Client: How does a small protein grip a site crowded with charged side chains, which water already solvates well? My target is a SixA phosphatase family protein from Acetobacterium, and my design is a 94-residue minibinder.

Target: MKELILIRHGKAEKRGTVFPDRNRRLVLKGINQLNKDIPFLGKYLKNKQAVYLWSSGITRAIETARIIKDICNIDKIETCEFIETGDYDELTDKLSKTEDNCTIIVVGHEPDLSEWTYRFCEKNVIIKKGCALLIEIHQVDQGSGKMRWIAEPGEYQEKIV

Starting binder: MSLRERLERLARRIFELLQRGGPQAVYFALSREEYREPVDIFAAGEVTFDEVVDFFVEFTKRELGIEFSPEQDEALHELWADLLDAILNYGERR

Here is the predicted structure of the unmutated complex.
């Protein structure tokens, strides 16, 4: 059994205002909200045996992952192209090669995070910027999992148990 | 077809898809491979992202026939903005 935590990057600059679009950065409101929320994720992670942090290479995702890394005291960020492209098969391949009893945090984008949640849990969700959700992965090669919690911005303390 | 008519048709299709199967139904149906309309609307340069979100919010209020508080209106704007952003991310990758 593995824990998969999907996180959509924080609030960023408006679409159409920065070129190329991949260079859009987190805005102060997004950074401040992550700083308020991520400590509760860090508290949840404190007793986990192995924690991995994977991110899209897009600027706003990397900036989000850096906040997570620093607050949760995670060793490194691994940039994965499949998170940027939304490749489910590459996600499951990498998960299958990761040890059991680990926790994997993925910082990514819509609509891919919602699609992956549907594939693992058969649940339709809308994942807001800065939202985190936990899937317990039972059978990686069959894409079988159970959603345990979902926390929107401002809900991390209440929802992450 | 006018820009307004295109936007109304798009809003109606997304609204109906959300009711049938949630976000997954929307993403599948409006994927770049099947439907380029969202990407083409912005490529024409006749409308901003915020203008389209405002249009979709007003469409939703008409379809539901409900008065929204200022807080509910802001939440509806944020939901449509997030959904449209996700749709455009999907379309631009294809």
């Amino acid at each position: 059994m593995k824990e998969l935590i999907l996180i959509r990057h924080g609030k960023a600059e408006k679409r159409g205002t920065v070129f190329p679009d991949r260079n859009r950065r987190l805005v102060l409101k997004g950074i401040n909200q992550l700083n308020k929320d991520i400590p509760f994720l860090g508290k949840y992670l404190k007793n986990k045996q192995a924690v991995y942090l994977w991110s899209s290479g897009i600027t706003r995702a990397i900036e989000t992952a850096r906040i997570i890394k620093d607050i949760c005291n995670i060793d490194k960020i691994e940039t994965c192209e499949f998170i940027e492209t939304g490749d489910y098969d590459e996600l499951t391949d990498k998960l299958s090669k990761t040890e059991d009893n680990c926790t994997i945090i993925v910082v990514g984008h819509e609509p891919d995070l919602s699609e992956w949640t549907y594939r693992f849990c058969e649940k339709n969700v809308i994942i807001k910027k800065g939202c985190a959700l936990l899937i317990e992965i039972h059978q990686v090669d069959q894409g079988s999992g159970k959603m345990r919690w979902i926390a929107e911005p401002g809900e991390y303390q209440e929802k992450i148990v | 077809m006018s820009l307004r008519e295109r936007l109304e048709r798009l809003a109606r299709r997304i609204f109906e898809l959300l009711q049938r199967g949630g976000p997954q139904a929307v993403y599948f149906a409006l994927s770049r491979e099947e439907y380029r309309e969202p990407v083409d609307i912005f490529a024409a340069g006749e409308v901003t992202f915020d203008e389209v979100v405002d249009f979709f919010v007003e469409f939703t209020k008409r379809e539901l026939g409900i008065e929204f508080s200022p807080e509910q209106d802001e939440a509806l704007h944020e939901l449509w903005a997030d959904l449209l952003d996700a749709i455009l991310n999907y379309g631009e990758r294809r």

Consultant: It has to repay the cost of displacing that water, through paired charges, hydrogen bonds and close packing. None of these binders has been made or assayed; structures and outcomes alike are computed. Each candidate is built on and compared with the template, meaning the best design so far.

Client: Take the binder mutations Q24R/L79W/N89R/E92D. Q24 hydrogen-bonds to the target's S114 backbone, L79 grazes its K128, and N89 and E92 both engage its R15. What happens?

Consultant: The candidate ranks worse. No reliable binding pose emerges, so contacts cannot explain why, or which mutation is responsible.

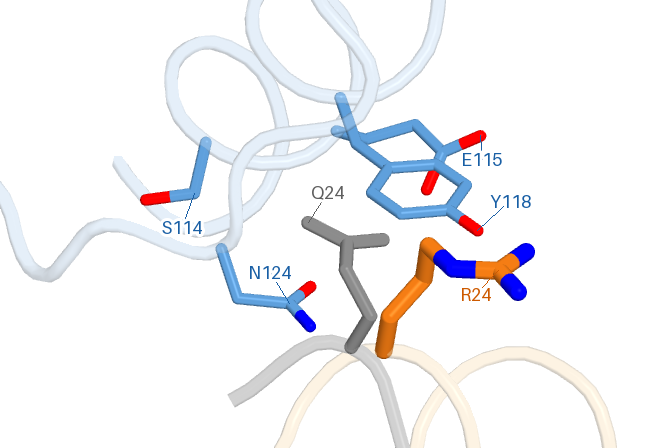
Q24R is shown with the old side chain gray, the new one orange, and target residues S114, E115, Y118 and N124 blue. The close-ups each come from a single predicted structure, whose polar contacts are dashed; the description keeps to bonds found in a majority of the models.

Client: What about Q24S/A86D? Q24 also lies against target E115, Y118 and N124, and A86 against target E110 and P111.

Consultant: It ranks better and becomes the template. In a shifted pose, S24 keeps only the N124 contact, while D86 forms a salt bridge with target R8. That charge pair plausibly helps, though neither mutation is isolated.

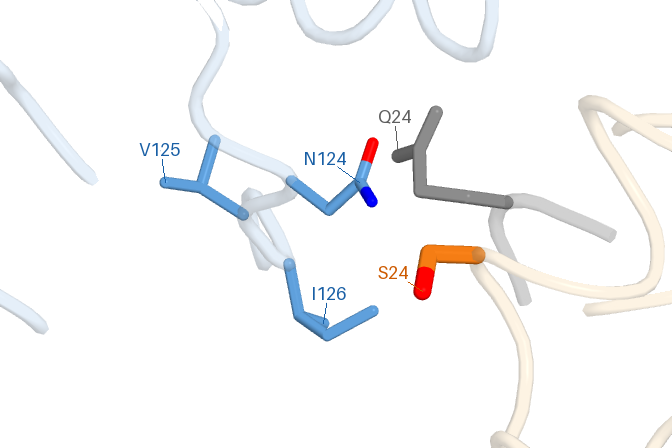
Q24S appears beside target N124, V125 and I126, with the old binder overlaid on the new pose.

Client: And Y27L? The tyrosine rests on target E110 and P111.

Consultant: Predicted affinity is far higher, and Y27L is carried forward. The binder shifts again: L27 meets target I126, its neighbour F28 settles on target N124 and I126, and binder E78 pairs with target K29. The smaller, nonpolar side chain probably lets helix 2 seat against this patch.

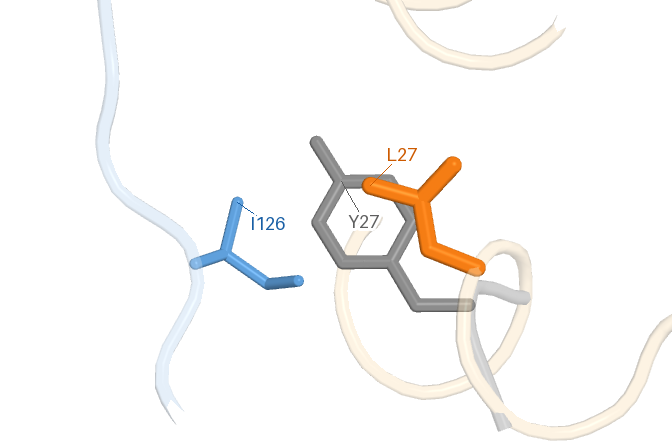
Y27L is drawn with target I126, the old binder superimposed on the new pose.

Client: How does L27Y/D50Y fare? L27 touches target I126, and D50 has a salt bridge to target K14.

Consultant: It comes out far behind in the prediction. Y50 trades the salt bridge for a hydrogen bond to the target's R15 backbone. Y27 returns to target E110 and P111, the pose moves, and binder F28 leaves target N124 and I126. This reversal suggests that tyrosine at 27 unseats the helix, although D50Y may contribute.

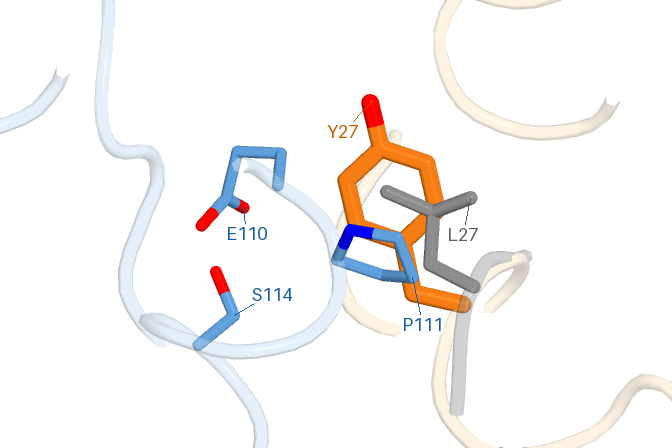
L27Y is shown near target E110, P111 and S114, with the old binder laid over the new pose.

Client: Consider P23E/A29Q/L79F/R93K. Only R93 has lasting contacts, with the target's E84 and T85 backbones, P111 and D112.

Consultant: The modelled interface improves greatly, and all four mutations enter the template. E23 forms a salt bridge with target K128, and binder D82 regains an earlier one with target K129. K93 keeps the arginine's partners except E84, while Q29 and F79 make no steady contact. Better pairing with the target's lysines is the likeliest reason, but this candidate alone cannot assign credit.

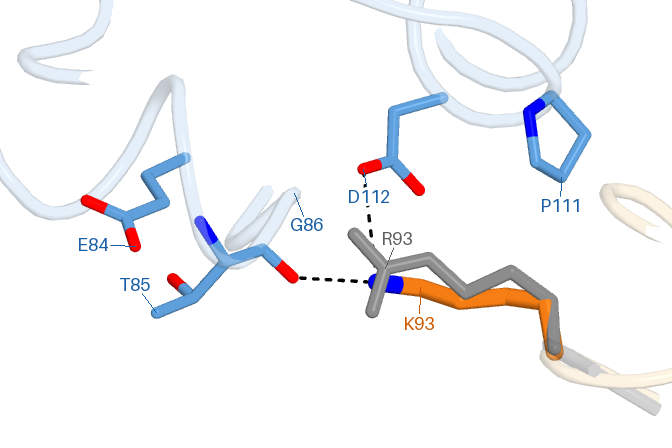
R93K is shown with target E84, T85, P111 and D112.

Client: What of R12E/P38V/T60S/K93R? The first three sit off the interface, and K93 pairs with target D112.

Consultant: It ranks about the same, so the template stays. E12, V38 and S60 find no partner, while R93 keeps the salt bridge and reaches the target's E84 backbone again. Either positive residue seems to serve at 93.

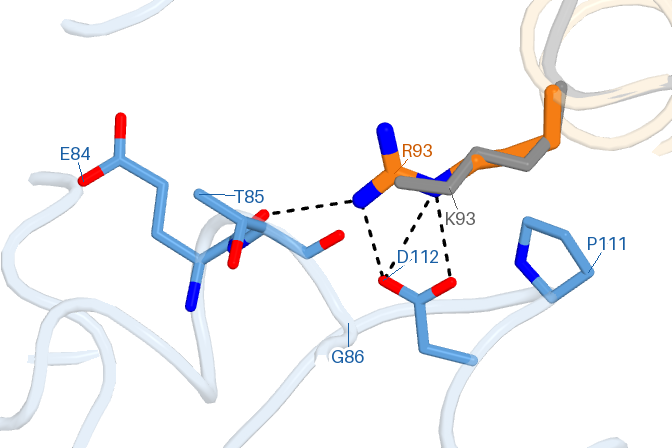
K93R appears among target E84, T85, P111 and D112.

Client: And just P38V/T60S, in helices 3 and 4, where neither residue holds the target?

Consultant: Predicted affinity is essentially unchanged, and the pair is not kept. Neither new side chain engages the target, so they are unlikely to be masking a large effect in the previous candidate.

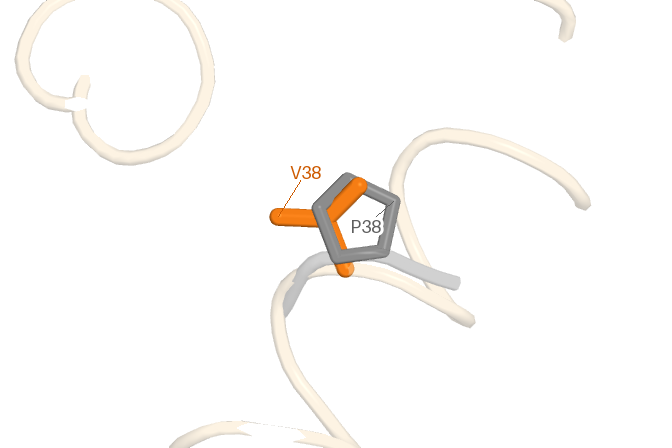
P38V is shown with no target residue near enough to draw.

Client: How about F49N/Y90E? F49 lies against target R15, while Y90 hydrogen-bonds to target E110 and covers P111.

Consultant: This is predicted to bind far worse, and there is no trustworthy pose to inspect. Losing both rings could remove important packing, and target E110 might repel a glutamate at 90, but that is conjecture.

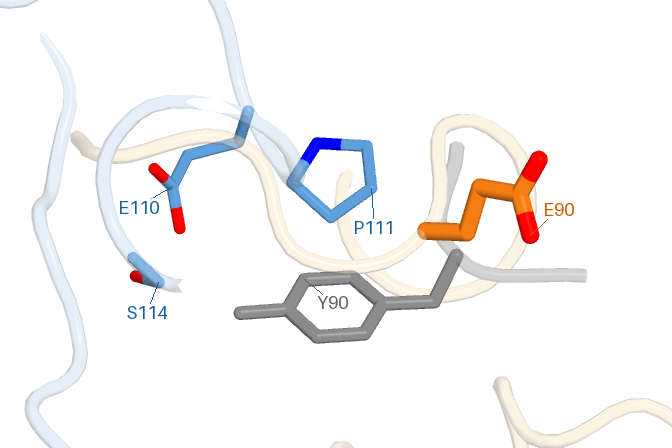
Y90E is drawn near target E110, P111 and S114, with the variant placed on the earlier design's pose.

Client: What does F28R/A75E/N89S/K93R do? F28 spans target N124, V125 and I126, and A75 has no partner. N89 hydrogen-bonds to target R15, and K93 pairs with target D112.

Consultant: The modelled interface deteriorates sharply. R28 bonds to the N124 backbone and touches I126 but loses V125. S89 and R93 keep their partners, and E75 stays free. Since arginine at 93 appears tolerated, I suspect the lost phenyl ring, without excluding the other mutations.

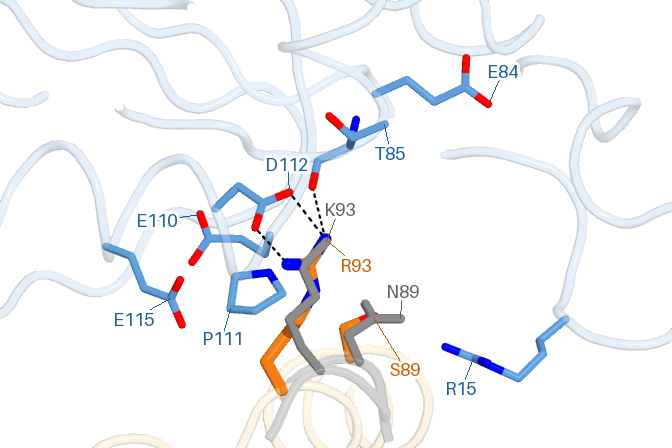
K93R and N89S are shown with target R15, T85, P111 and D112.

Client: And F49S/Y90M, replacing the rings that rest on target R15 and P111?

Consultant: Predicted affinity is much lower. S49 hydrogen-bonds to the R15 backbone, and M90 still touches P111 but lacks the bond to target E110. Binder F28 also slips off target I126. Apparently a new hydrogen bond and a flexible nonpolar chain cannot replace what the rings supply.

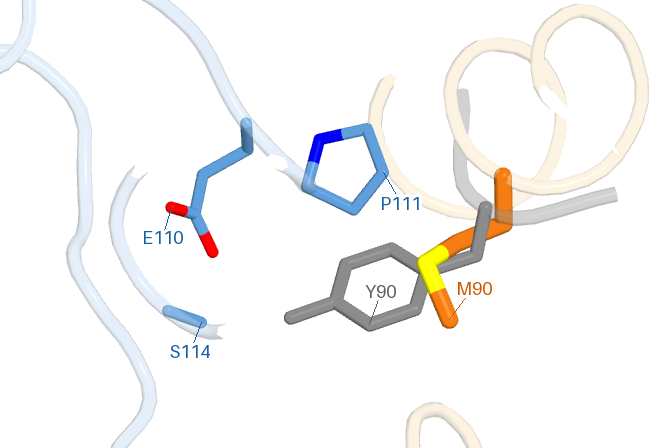
Y90M appears beside target E110, P111 and S114.

Client: What about E23H alone? The glutamate pairs with target K128.

Consultant: That candidate ranks worse. H23 only brushes target I126, the K128 salt bridge is gone, and so is the one between binder D82 and target K129. Histidine is mostly neutral, so this single mutation supports the idea that negative charge at 23 secures the binder against these lysines.

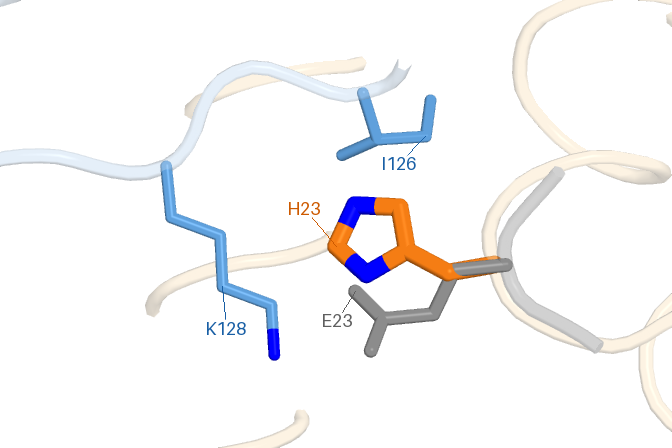
E23H is shown with target I126 and K128.

Client: Take E8F/F28R/L88F/N89E. E8 is away from the interface, F28 covers the target loop from N124 to I126, and L88 and N89 contact target R15.

Consultant: It falls far behind in the prediction. R28 retains only N124, F8 stays free, F88 still meets R15, and E89 switches to a salt bridge with target R8. Reduced packing at 28 may again be the cost, and an extra charge pair does not rescue the combination.

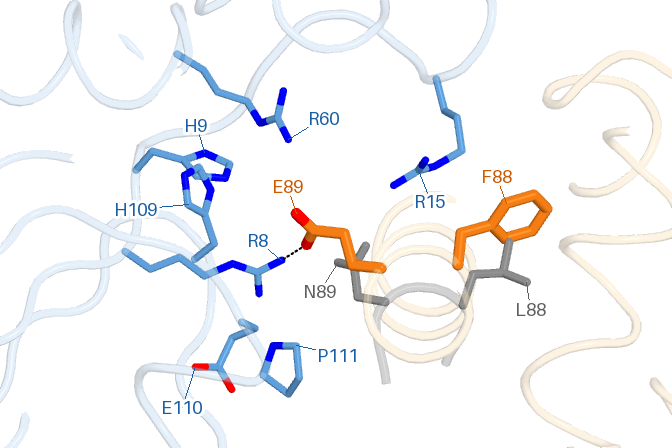
N89E and L88F are drawn with nearby target residues, including R8, R15 and E110.

Client: How does F28L/Y90S compare? F28 sits on that same loop, and Y90 on target E110 and P111.

Consultant: It ranks far worse. L28 reaches only target N124, while S90 loses the E110 bond and scarcely meets P111. Leucine preserves nonpolar character and serine a hydroxyl, so size and shape probably matter at one or both positions.

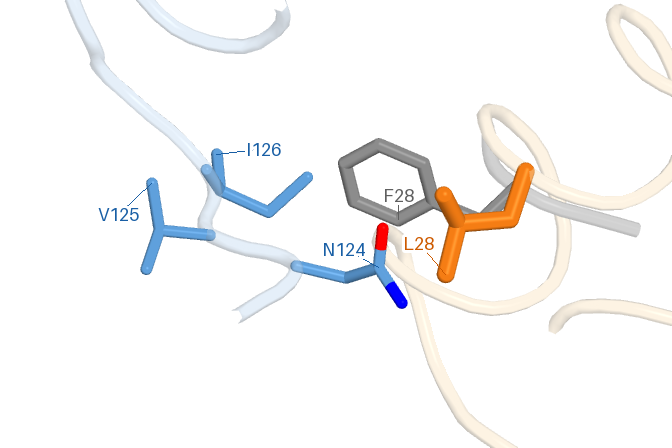
F28L is shown against target N124, V125 and I126.

Client: And F49E/Y90H, where F49 leans on target R15 and Y90 bonds to target E110?

Consultant: Binding is predicted to be much worse. E49 lies against R15 without forming a salt bridge, and H90 touches target P111 without bonding to E110. Opposite charges need suitable geometry to pair, and histidine may be too short to stand in for tyrosine.

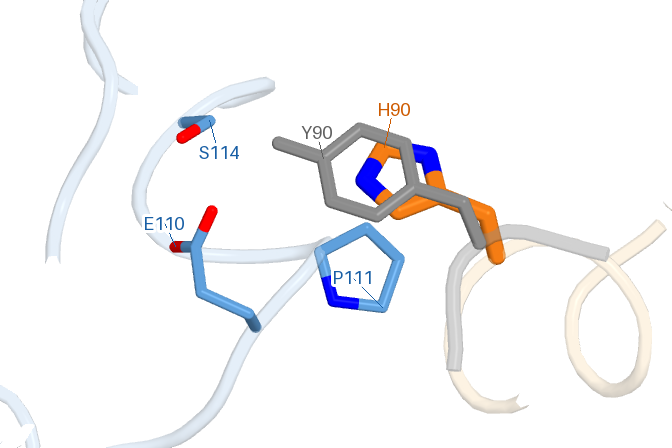
Y90H appears with target E110, P111 and S114.

Client: What happens with F28R/Q29R/Q72E/K93S? The glutamines have no stable partners, F28 covers the target's N124 loop, and K93 engages target T85, P111 and D112.

Consultant: The modelled interface deteriorates greatly. R28 contacts only N124, S93 keeps only P111, and R29 and E72 gain nothing. Both the reduced loop packing and the missing D112 salt bridge could contribute.

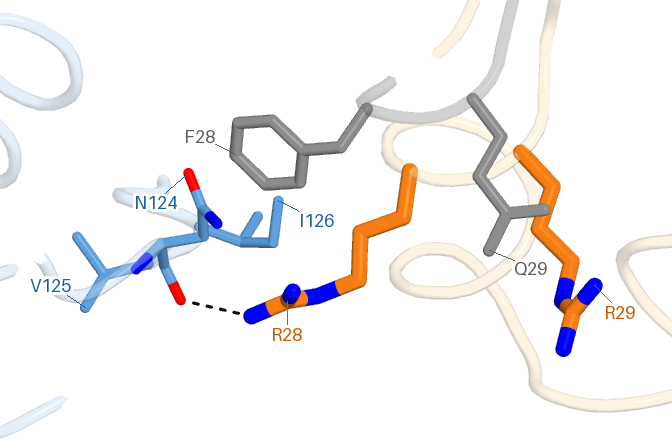
F28R and Q29R are shown near target N124, V125 and I126.

Client: What about F28W/D86N? F28 lies across target N124, V125 and I126, and D86 pairs with target R8.

Consultant: Predicted affinity is far lower. W28 touches only N124 despite its size, N86 reduces the salt bridge to a hydrogen bond, and binder D82 loses target K129. A poorly fitting ring, the lost charge, or both may be responsible.

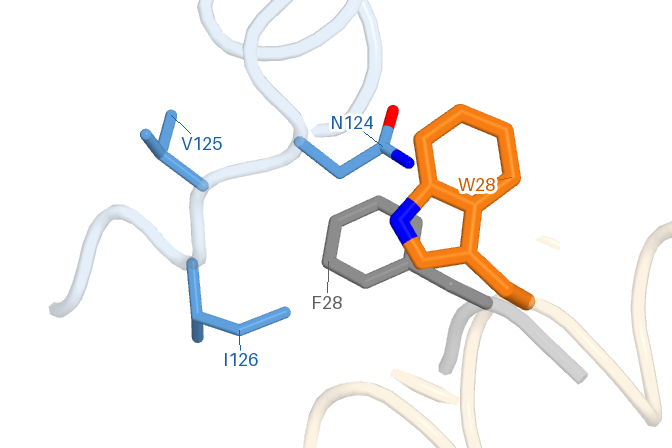
F28W is drawn beside target N124, V125 and I126.

Client: And D50E/E78L? These residues form salt bridges with target K14 and K29, respectively.

Consultant: It comes out about level in the prediction, and the template stands. Both bridges disappear, leaving E50 skimming target K14 and L78 skimming target K11. Perhaps those pairs gain little over contact with water.

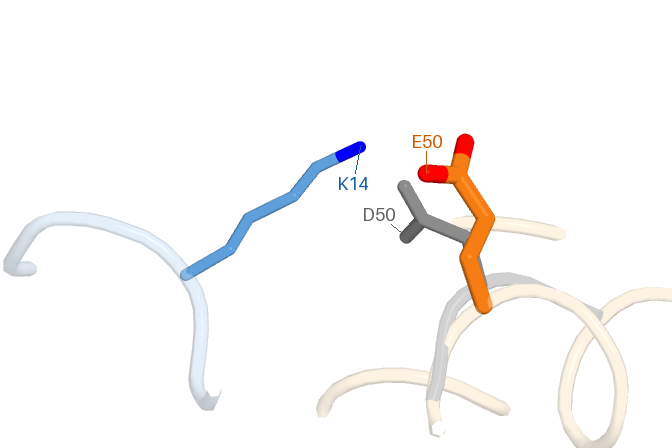
D50E is shown with target K14.

Client: Which design is best overall?

Consultant: The one carrying P23E/Q24S/Y27L/A29Q/L79F/A86D/R93K. It ranks far better than the start, and its interface is predicted with confidence.

Final binder: MSLRERLERLARRIFELLQRGGESAVLFQLSREEYREPVDIFAAGEVTFDEVVDFFVEFTKRELGIEFSPEQDEALHEFWADLLDDILNYGEKR

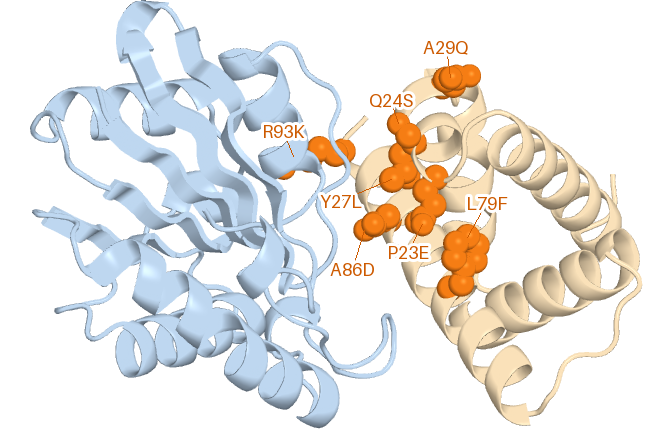
The whole final complex shows the target in pale blue, the binder in pale orange, and side chains that differ from the start as orange spheres.

Client: So what does this target want from a binder?

Consultant: On binder helix 2, the predictions favor glutamate at 23 for target K128, leucine at 27 for target I126, and phenylalanine at 28 across the target's N124 to I126 loop. Positions 23 and 27 have the cleanest evidence, because each is also mutated alone.

Elsewhere they favor binder F49 against target R15, which binder D85, L88, N89 and E92 also surround. Helix 5 does best with acids at 82 and 86 for target K129 and R8, tyrosine at 90 for target E110 and P111, and lysine or arginine at 93 for target D112. These preferences rest on contacts and combined mutations, so they are less certain. The salt bridges from binder 50 and 78 look dispensable.

The predictions argue against tyrosine at 27 and histidine at 23, and every candidate that replaces F28, F49 or Y90, or removes the charge at 86 or 93, ranks far worse. They favor well-placed charges supported by nonpolar side chains that closely fit the target's surface.